# A nanobody against a clostridial XRE family regulator

The target was an XRE family transcriptional regulator from Clostridia, possibly a single domain of the protein.

Target sequence: MEVYKVIGCEMKNKGVTQTWVVNEANALDKSLNLTNNKLSAILSGKRKIAGEEFIALCRVLGLETHNFISKEKNASKAS

Starting nanobody, numbered sequentially along the chain: QVQLQESGGGLVQAGGSLRLSCAVSGSIDIIVIMDWYRQAPGKQRELVASLFLNTITDYADSVKGRFTITRDNAKNTVYLQMNSLKPEDTAVYYCHALILYVGDNTYFEHYWGQGTQVTVSS

The two are predicted to dock like this:
Amino acid sequence: MEVYKVIGCEMKNKGVTQTWVVNEANALDKSLNLTNNKLSAILSGKRKIAGEEFIALCRVLGLETHNFISKEKNASKAS
Amino acid sequence: QVQLQESGGGLVQAGGSLRLSCAVSGSIDIIVIMDWYRQAPGKQRELVASLFLNTITDYADSVKGRFTITRDNAKNTVYLQMNSLKPEDTAVYYCHALILYVGDNTYFEHYWGQGTQVTVSS
């Protein structure tokens, strides 16, 4: 499975535009500097999604925030 | 260091069922994707089933309705339930994980298991 395909599908399911997603992602992370062109290239698989872009897009789209919260706290006590 | 260990492969008659397991151990952060791939002799490796962040699943057309991917978060283990097996399902099955590491640098890493043989006899 490709990460960009899941992001694209979730945008379609929520009925949101690329412009809206770009604006919301940049509001969450001012240093992200996402653009419509960059997002379009990500969604077509022509540009690799960066880790910080992935986190911002997941937060905008409401994807699995519980996993990110748990891991960000370094609360894991794996054996 | 991350290790993926597949198990549950074997020989089964056509129409039978098997359940594959893939246990993930080591320095794990966020498991973004857990996949199953397969490769038959002389064939290209193909995606069989995917699980994104424990919620979104996808399947190859050839296995839809017969195979189910699930995950046990407490054990960091993903399963592939294979029902109504056919001889063309014969292959080595590989577990794959995409893990996101969050810190000073935030980056993805890919990990693969060694594979488990599934053989479906007619």

All structures here were computer models, and every effect on binding was predicted from them rather than measured.

## CDR2 and the contacts of CDR3

The first candidate made the substitution L53→I in the binder's CDR2, where the leucine rested against the target's E64. After this change, the binder was predicted to bind more loosely than the starting sequence, which remained the working design. The isoleucine only grazed target residues L63, E64 and T65. Elsewhere, binder S50 lost its hydrogen bond to the backbone of target M1, and binder V102 lost contact with target I55. Isoleucine branches closer to the backbone than leucine, and that shape may have fitted the site less well.

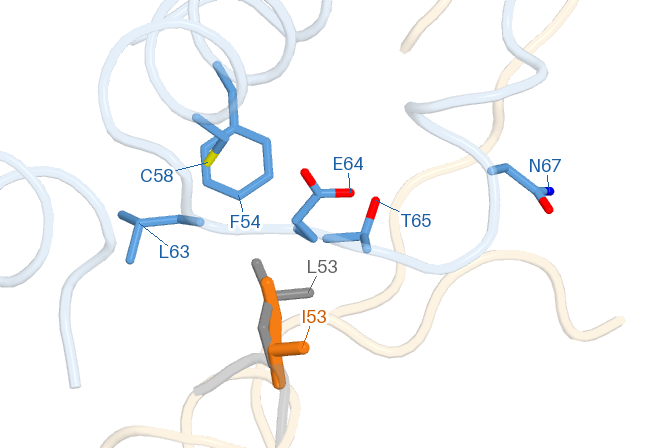
L53→I near target L63, E64 and T65, with the old side chain in gray, the new one in orange and target residues in blue. These views use one predicted model apiece and draw its polar contacts as dashes; the discussion ignores those that don't recur across predictions.

The next candidate combined F52→N in CDR2 with T106→Y in CDR3. Binder F52 lay against the target's M1, V6 and F54, while binder T106 touched target G51 and E52 and formed a hydrogen bond to the latter. The predicted consequence was greatly weakened binding. No reliable arrangement of the complex emerged. Replacing an aromatic ring with a small amide in nonpolar surroundings was a plausible cause, but the bulky tyrosine could also have contributed.

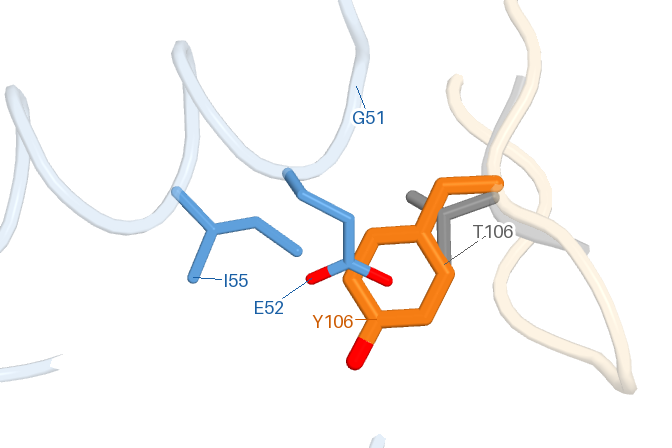
T106→Y overlaid on the working design's pose, beside target G51, E52 and I55.

T106→D changed the same CDR3 threonine alone, replacing the hydroxyl-bearing neighbor of target G51 and E52 with an acid. Binding was expected to decrease relative to the working design. The aspartate still touched G51 and formed a hydrogen bond to the backbone of E52, but it brought a negative charge close to that glutamate. The pose shifted: binder F52 and L100 gained contacts with target V3 and G51, respectively, while binder I30 left target F68 and binder D35 lost its hydrogen bond to the backbone of target M1. Repulsion between the two acids probably outweighed the gains.

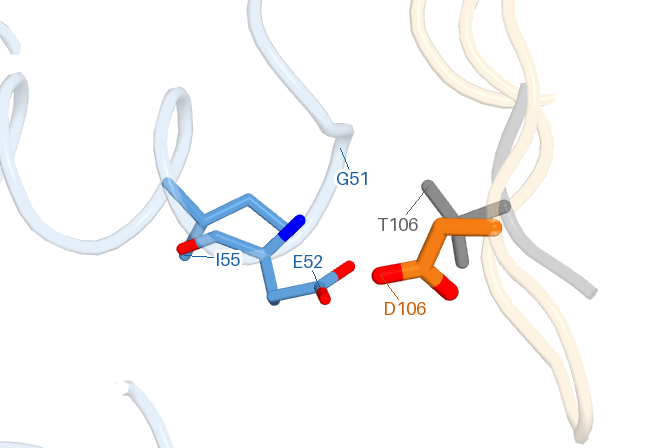
T106→D with target G51, E52 and I55.

Another candidate paired L100→M with F108→I, both in CDR3. The leucine lay against target F54 and I55, and the phenylalanine against target I49, G51 and F54. Compared with the working design, the candidate ranked far lower for predicted binding, and the complex could not be modelled with confidence. Both replacements were hydrophobic, which suggested that this patch required particular shapes as well as nonpolar character. The share of each substitution remained unknown.

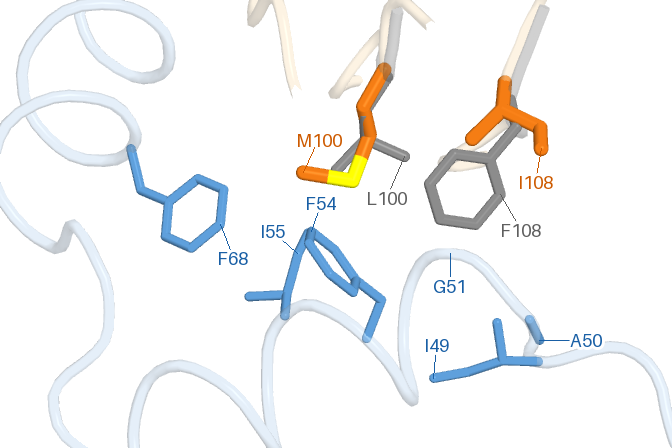
L100→M and F108→I overlaid on the working design's pose, near target I49, G51, F54 and I55.

In CDR2, L53→A was tried together with D58→G. Binder L53 contacted target E64, whereas binder D58 only brushed target M1. With these substitutions, the binder was predicted to bind much less avidly, and it had no dependable placement on the target. Alanine removed most of a contacting side chain, and glycine may have loosened the local backbone. Either could have unsettled the interface.

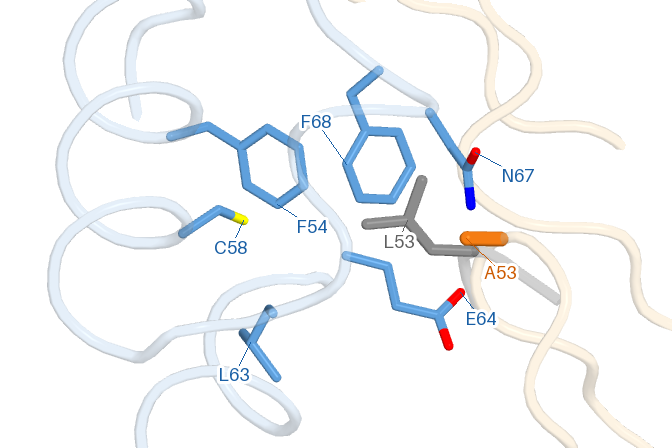
L53→A near target F54, C58, L63 and E64.

L100→I altered only the branching of the CDR3 residue that met target F54 and I55. The computed result for binding was a loss relative to the working design. The isoleucine kept both partners and also reached target G51, so the contacts did not explain the decline. A subtler difference in fit or in loop conformation was possible.

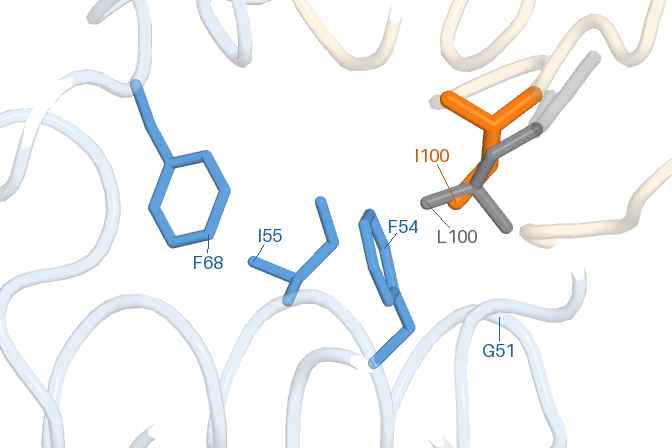
L100→I with target G51, F54 and I55.

T106→E and F108→D placed two acids in CDR3, at the threonine beside target G51 and E52 and at the ring lying on target I49, G51 and F54. After these substitutions, the binder was expected to bind far more loosely, and the starting sequence remained the working design. The models gave no trustworthy pose. The glutamate may have repelled target E52, as the aspartate apparently had, while a charge at 108 would have been poorly suited to the nonpolar patch.

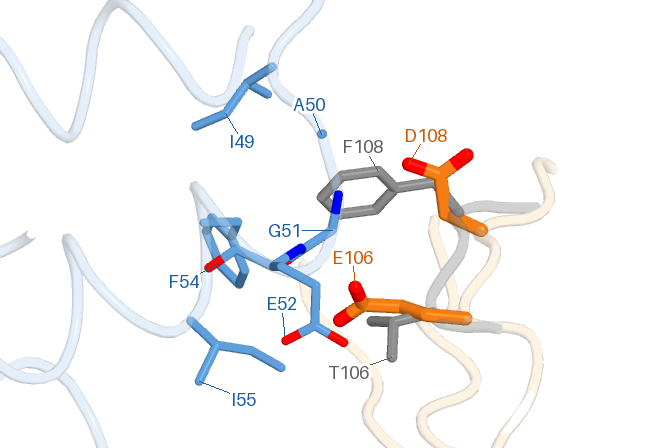
T106→E and F108→D overlaid on the working design's pose, near target I49, G51, E52 and F54.

## CDR1 and the target's C-terminal loop

The next candidate joined D29→Y in CDR1 with N54→T in CDR2. Binder D29 made only a glancing contact with target K71, and binder N54 had no consistent partner. The predicted consequence was strengthened binding, and this candidate became the working design.

The tyrosine settled against target I69, while the threonine lightly touched target E64. Binder I30 moved from target F68 to T65, and binder F52 and I56 gained contacts with target V3 and V6, respectively. The hydrogen bonds from binder D35 and S50 to the backbone of target M1 disappeared. Added nonpolar contact seemed to compensate for them, although the gain could not be assigned to either substitution alone.

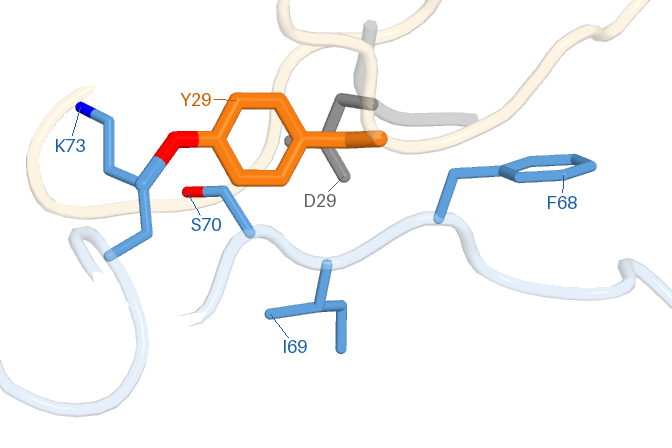
D29→Y, with the two binders superimposed, beside target F68, I69 and S70.

Y29→S then exchanged the ring that lay against target I69 for a small polar side chain. Binding was expected to decrease relative to the working design. The serine made only faint contact with target F68. Because binder T54 stayed in place, this comparison showed that the tyrosine mattered in its own right, probably by covering nonpolar surface that serine was too short to reach.

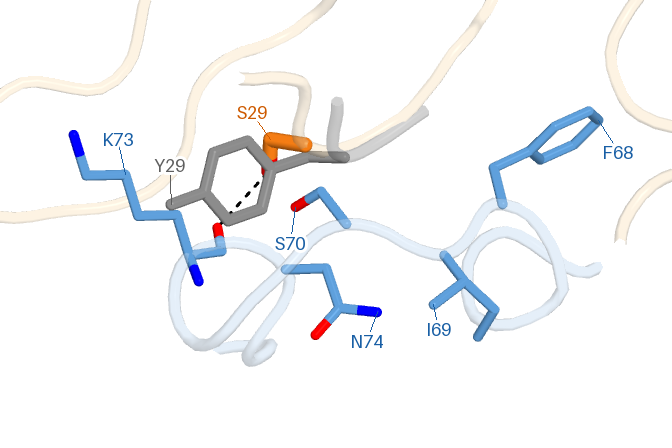
Y29→S beside target F68, I69 and S70.

## CDR3 and the patch around target F54

F108→Y added a hydroxyl to the binder ring that contacted target I49, G51 and F54. Set against the working design, the candidate ranked lower for predicted binding. The tyrosine formed a hydrogen bond to the backbone of I49 and still touched G51, but it no longer packed against I49 or F54. Binder I56 also lost target V6. Accommodating the hydroxyl appeared to cost more in nonpolar fit than the hydrogen bond returned.

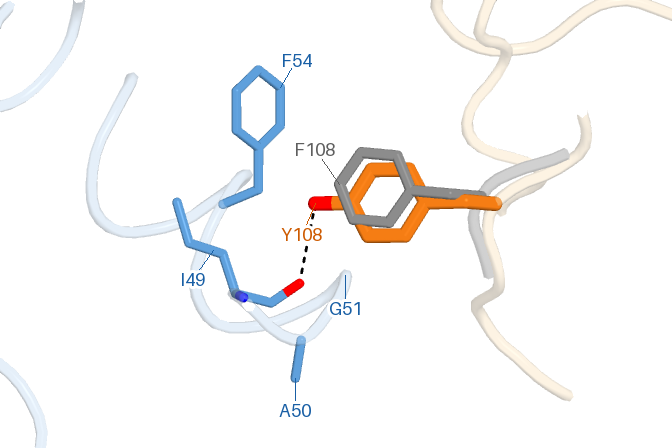
F108→Y with target I49, A50, G51 and F54.

The same F108→Y substitution was next combined with L100→F. In the working design, binder L100 touched target G51, F54 and I55, sharing the first two with binder F108. With both changes, the binder was predicted to bind far less avidly, and no well-defined complex was obtained. The decline exceeded that for tyrosine alone, suggesting that a second ring crowded the patch, at least in this combination.

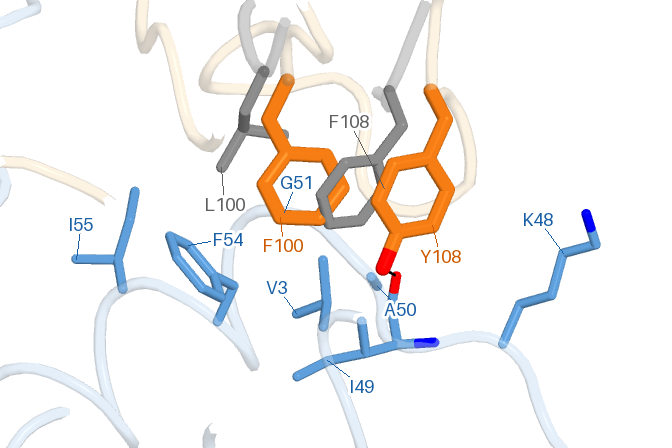
L100→F and F108→Y near target I49, G51, F54 and I55.

## The target's N-terminus and the edges of the interface

D35→W changed a residue at the end of the binder's CDR1 that no longer had a steady target contact. The computed result for binding was a gain over the working design, and the tryptophan was carried forward with Y29 and T54. It only skimmed target M1, although binder I28 gained a contact with target I69 elsewhere. So little direct contact did not readily explain the gain. Removing an unpaired charge near the interface, or better supporting the neighboring loops, might have helped.

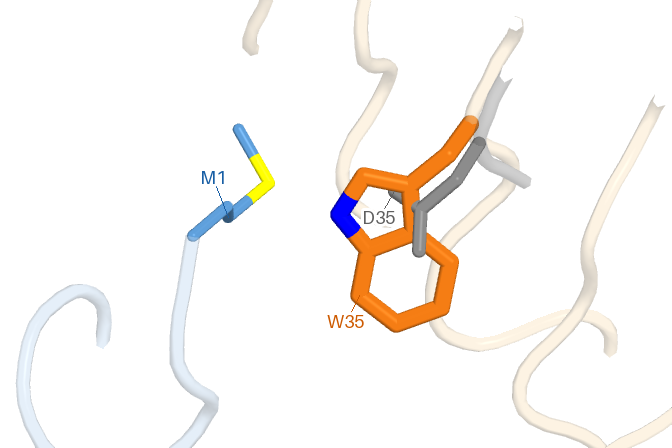
D35→W beside target M1.

The following candidate combined I28→F in CDR1 with L98→I in CDR3. Binder I28 rested on target I69, and binder L98 lay at the fringe of target V3. After these substitutions, the binder was predicted to bind more loosely than the working design. Both new residues kept the contacts of their predecessors, and binder I33 additionally reached target V3. The contacts therefore offered no explanation for the decline.

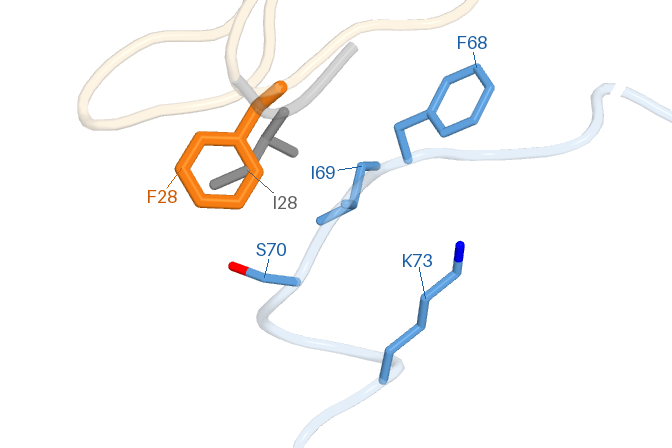
I28→F beside target F68, I69 and S70.

I33→F in CDR1 was paired with I56→E in CDR2. These binder isoleucines contacted target M1 and V6, respectively. The predicted consequence was sharply weakened binding. The phenylalanine spread across target M1, E2 and V3, but the glutamate gave up V6 and sat near the like-charged target E10. Binder I28, S50 and L53 also lost their respective contacts with target I69, M1 and L63. Charge repulsion was a plausible cause, though the larger ring might also have displaced the binder.

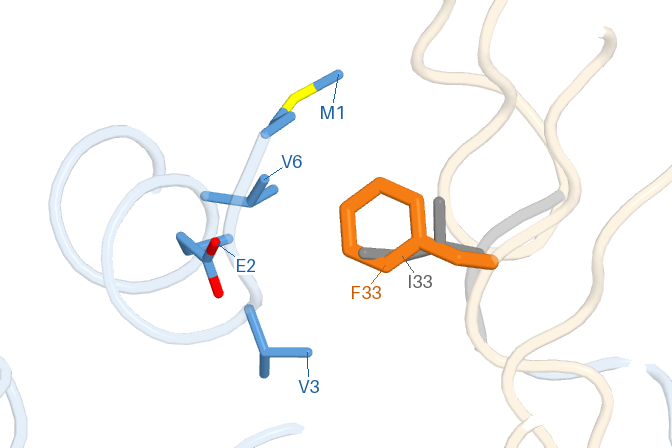
I33→F with target M1, E2, V3 and V6.

Another candidate carried S27→G in CDR1 and S50→K in CDR2. Binder S27 lightly touched target F68 and S70, while binder S50 sat against target M1. Binding was expected to decrease steeply relative to the working design. The glycine formed a backbone-to-backbone hydrogen bond with target S70, and binder T54 moved onto target E64, but the lysine found no stable partner. Binder L100 lost target F54, and binder T106 lost target E52. A long, charged side chain may have been hard to fit beside M1, although the added flexibility of glycine could not be excluded as a cause.

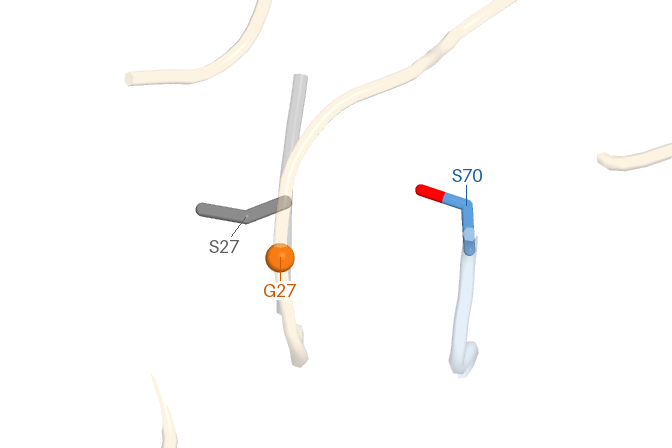
S27→G beside target S70.

N105→D introduced an acid at a CDR3 position with no persistent target contact. The candidate ranked about equally with the working design for predicted binding and was not adopted. The aspartate also stayed clear of the target, which probably explained why its charge was tolerated when the same residue next door at 106 was not.

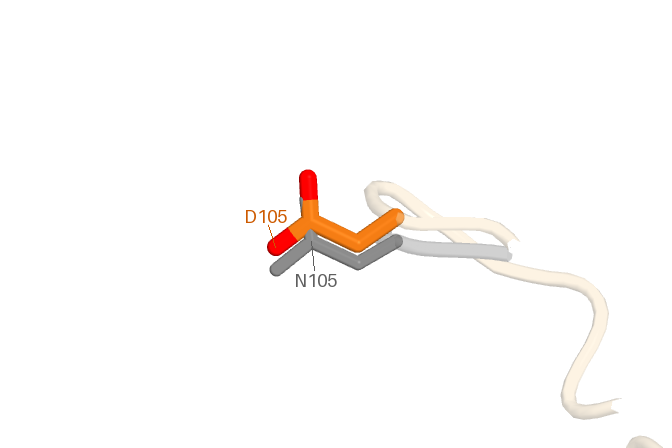
N105→D, with no target residue close enough to be drawn.

I30→P and I33→L were then tried together in CDR1. Binder I30 lay against target T65 and N67, and binder I33 against target M1. With this pair, the binder was predicted to bind much less avidly, and its position on the target was unresolved. Proline restricts the backbone and lacks an amide hydrogen, so it may have distorted the loop, but the leucine's effect was not separated from it.

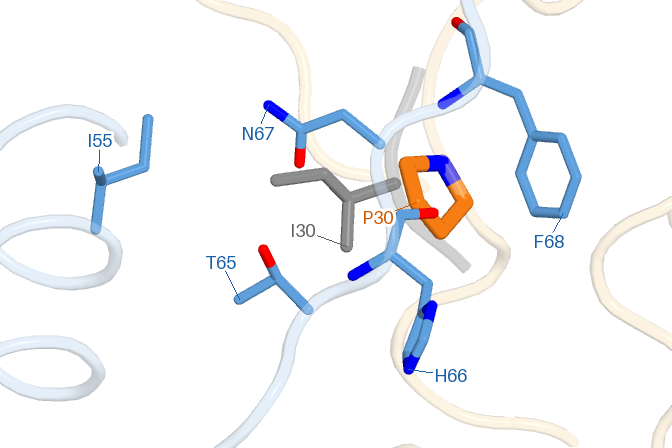
I30→P overlaid on the working design's pose, near target T65, H66, N67 and F68.

## The resulting interface

The best design carried D29→Y, D35→W and N54→T. Its predicted binding was far better than that of the starting nanobody, and its modelled interface was moderately confident. In this model, binder Y29 lay against target F68 and formed a backbone-to-backbone hydrogen bond with it, while binder I28 covered target I69.

Final sequence: QVQLQESGGGLVQAGGSLRLSCAVSGSIYIIVIMWWYRQAPGKQRELVASLFLTTITDYADSVKGRFTITRDNAKNTVYLQMNSLKPEDTAVYYCHALILYVGDNTYFEHYWGQGTQVTVSS

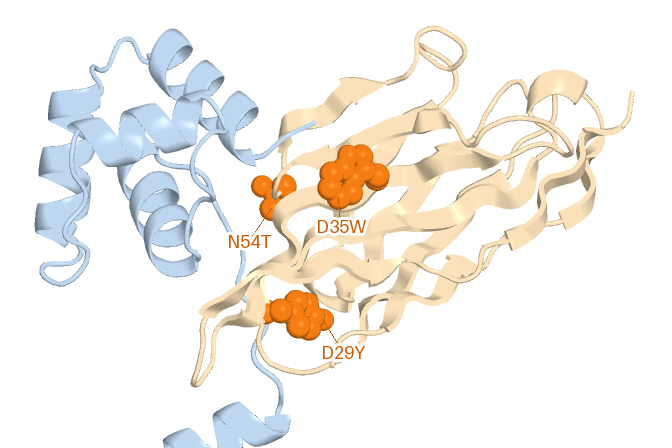
The whole final complex, with the target in pale blue, the binder in pale orange and the side chains that differ from the start as orange spheres.

The predictions favored a closely fitted, largely nonpolar surface centered on target F54, which met binder V32, F52, L53, L100 and F108. Single substitutions supported leucine over isoleucine at binder positions 53 and 100, phenylalanine over tyrosine at 108, and tyrosine over serine at 29, beside the target's C-terminal loop. Near the target's N-terminus, tryptophan was preferred to aspartate at binder position 35. The models also favored keeping the binder's I30, I33, small S50, aromatic F52 and I56, though these were only changed in pairs.

The chief things to avoid, according to the predictions, were an acid at binder position 106 beside target E52, probably another at 56 near target E10, and polar or bulkier groups in the patch around target F54. Extra contacts or hydrogen bonds were not enough to improve predicted binding when the existing fit was disturbed.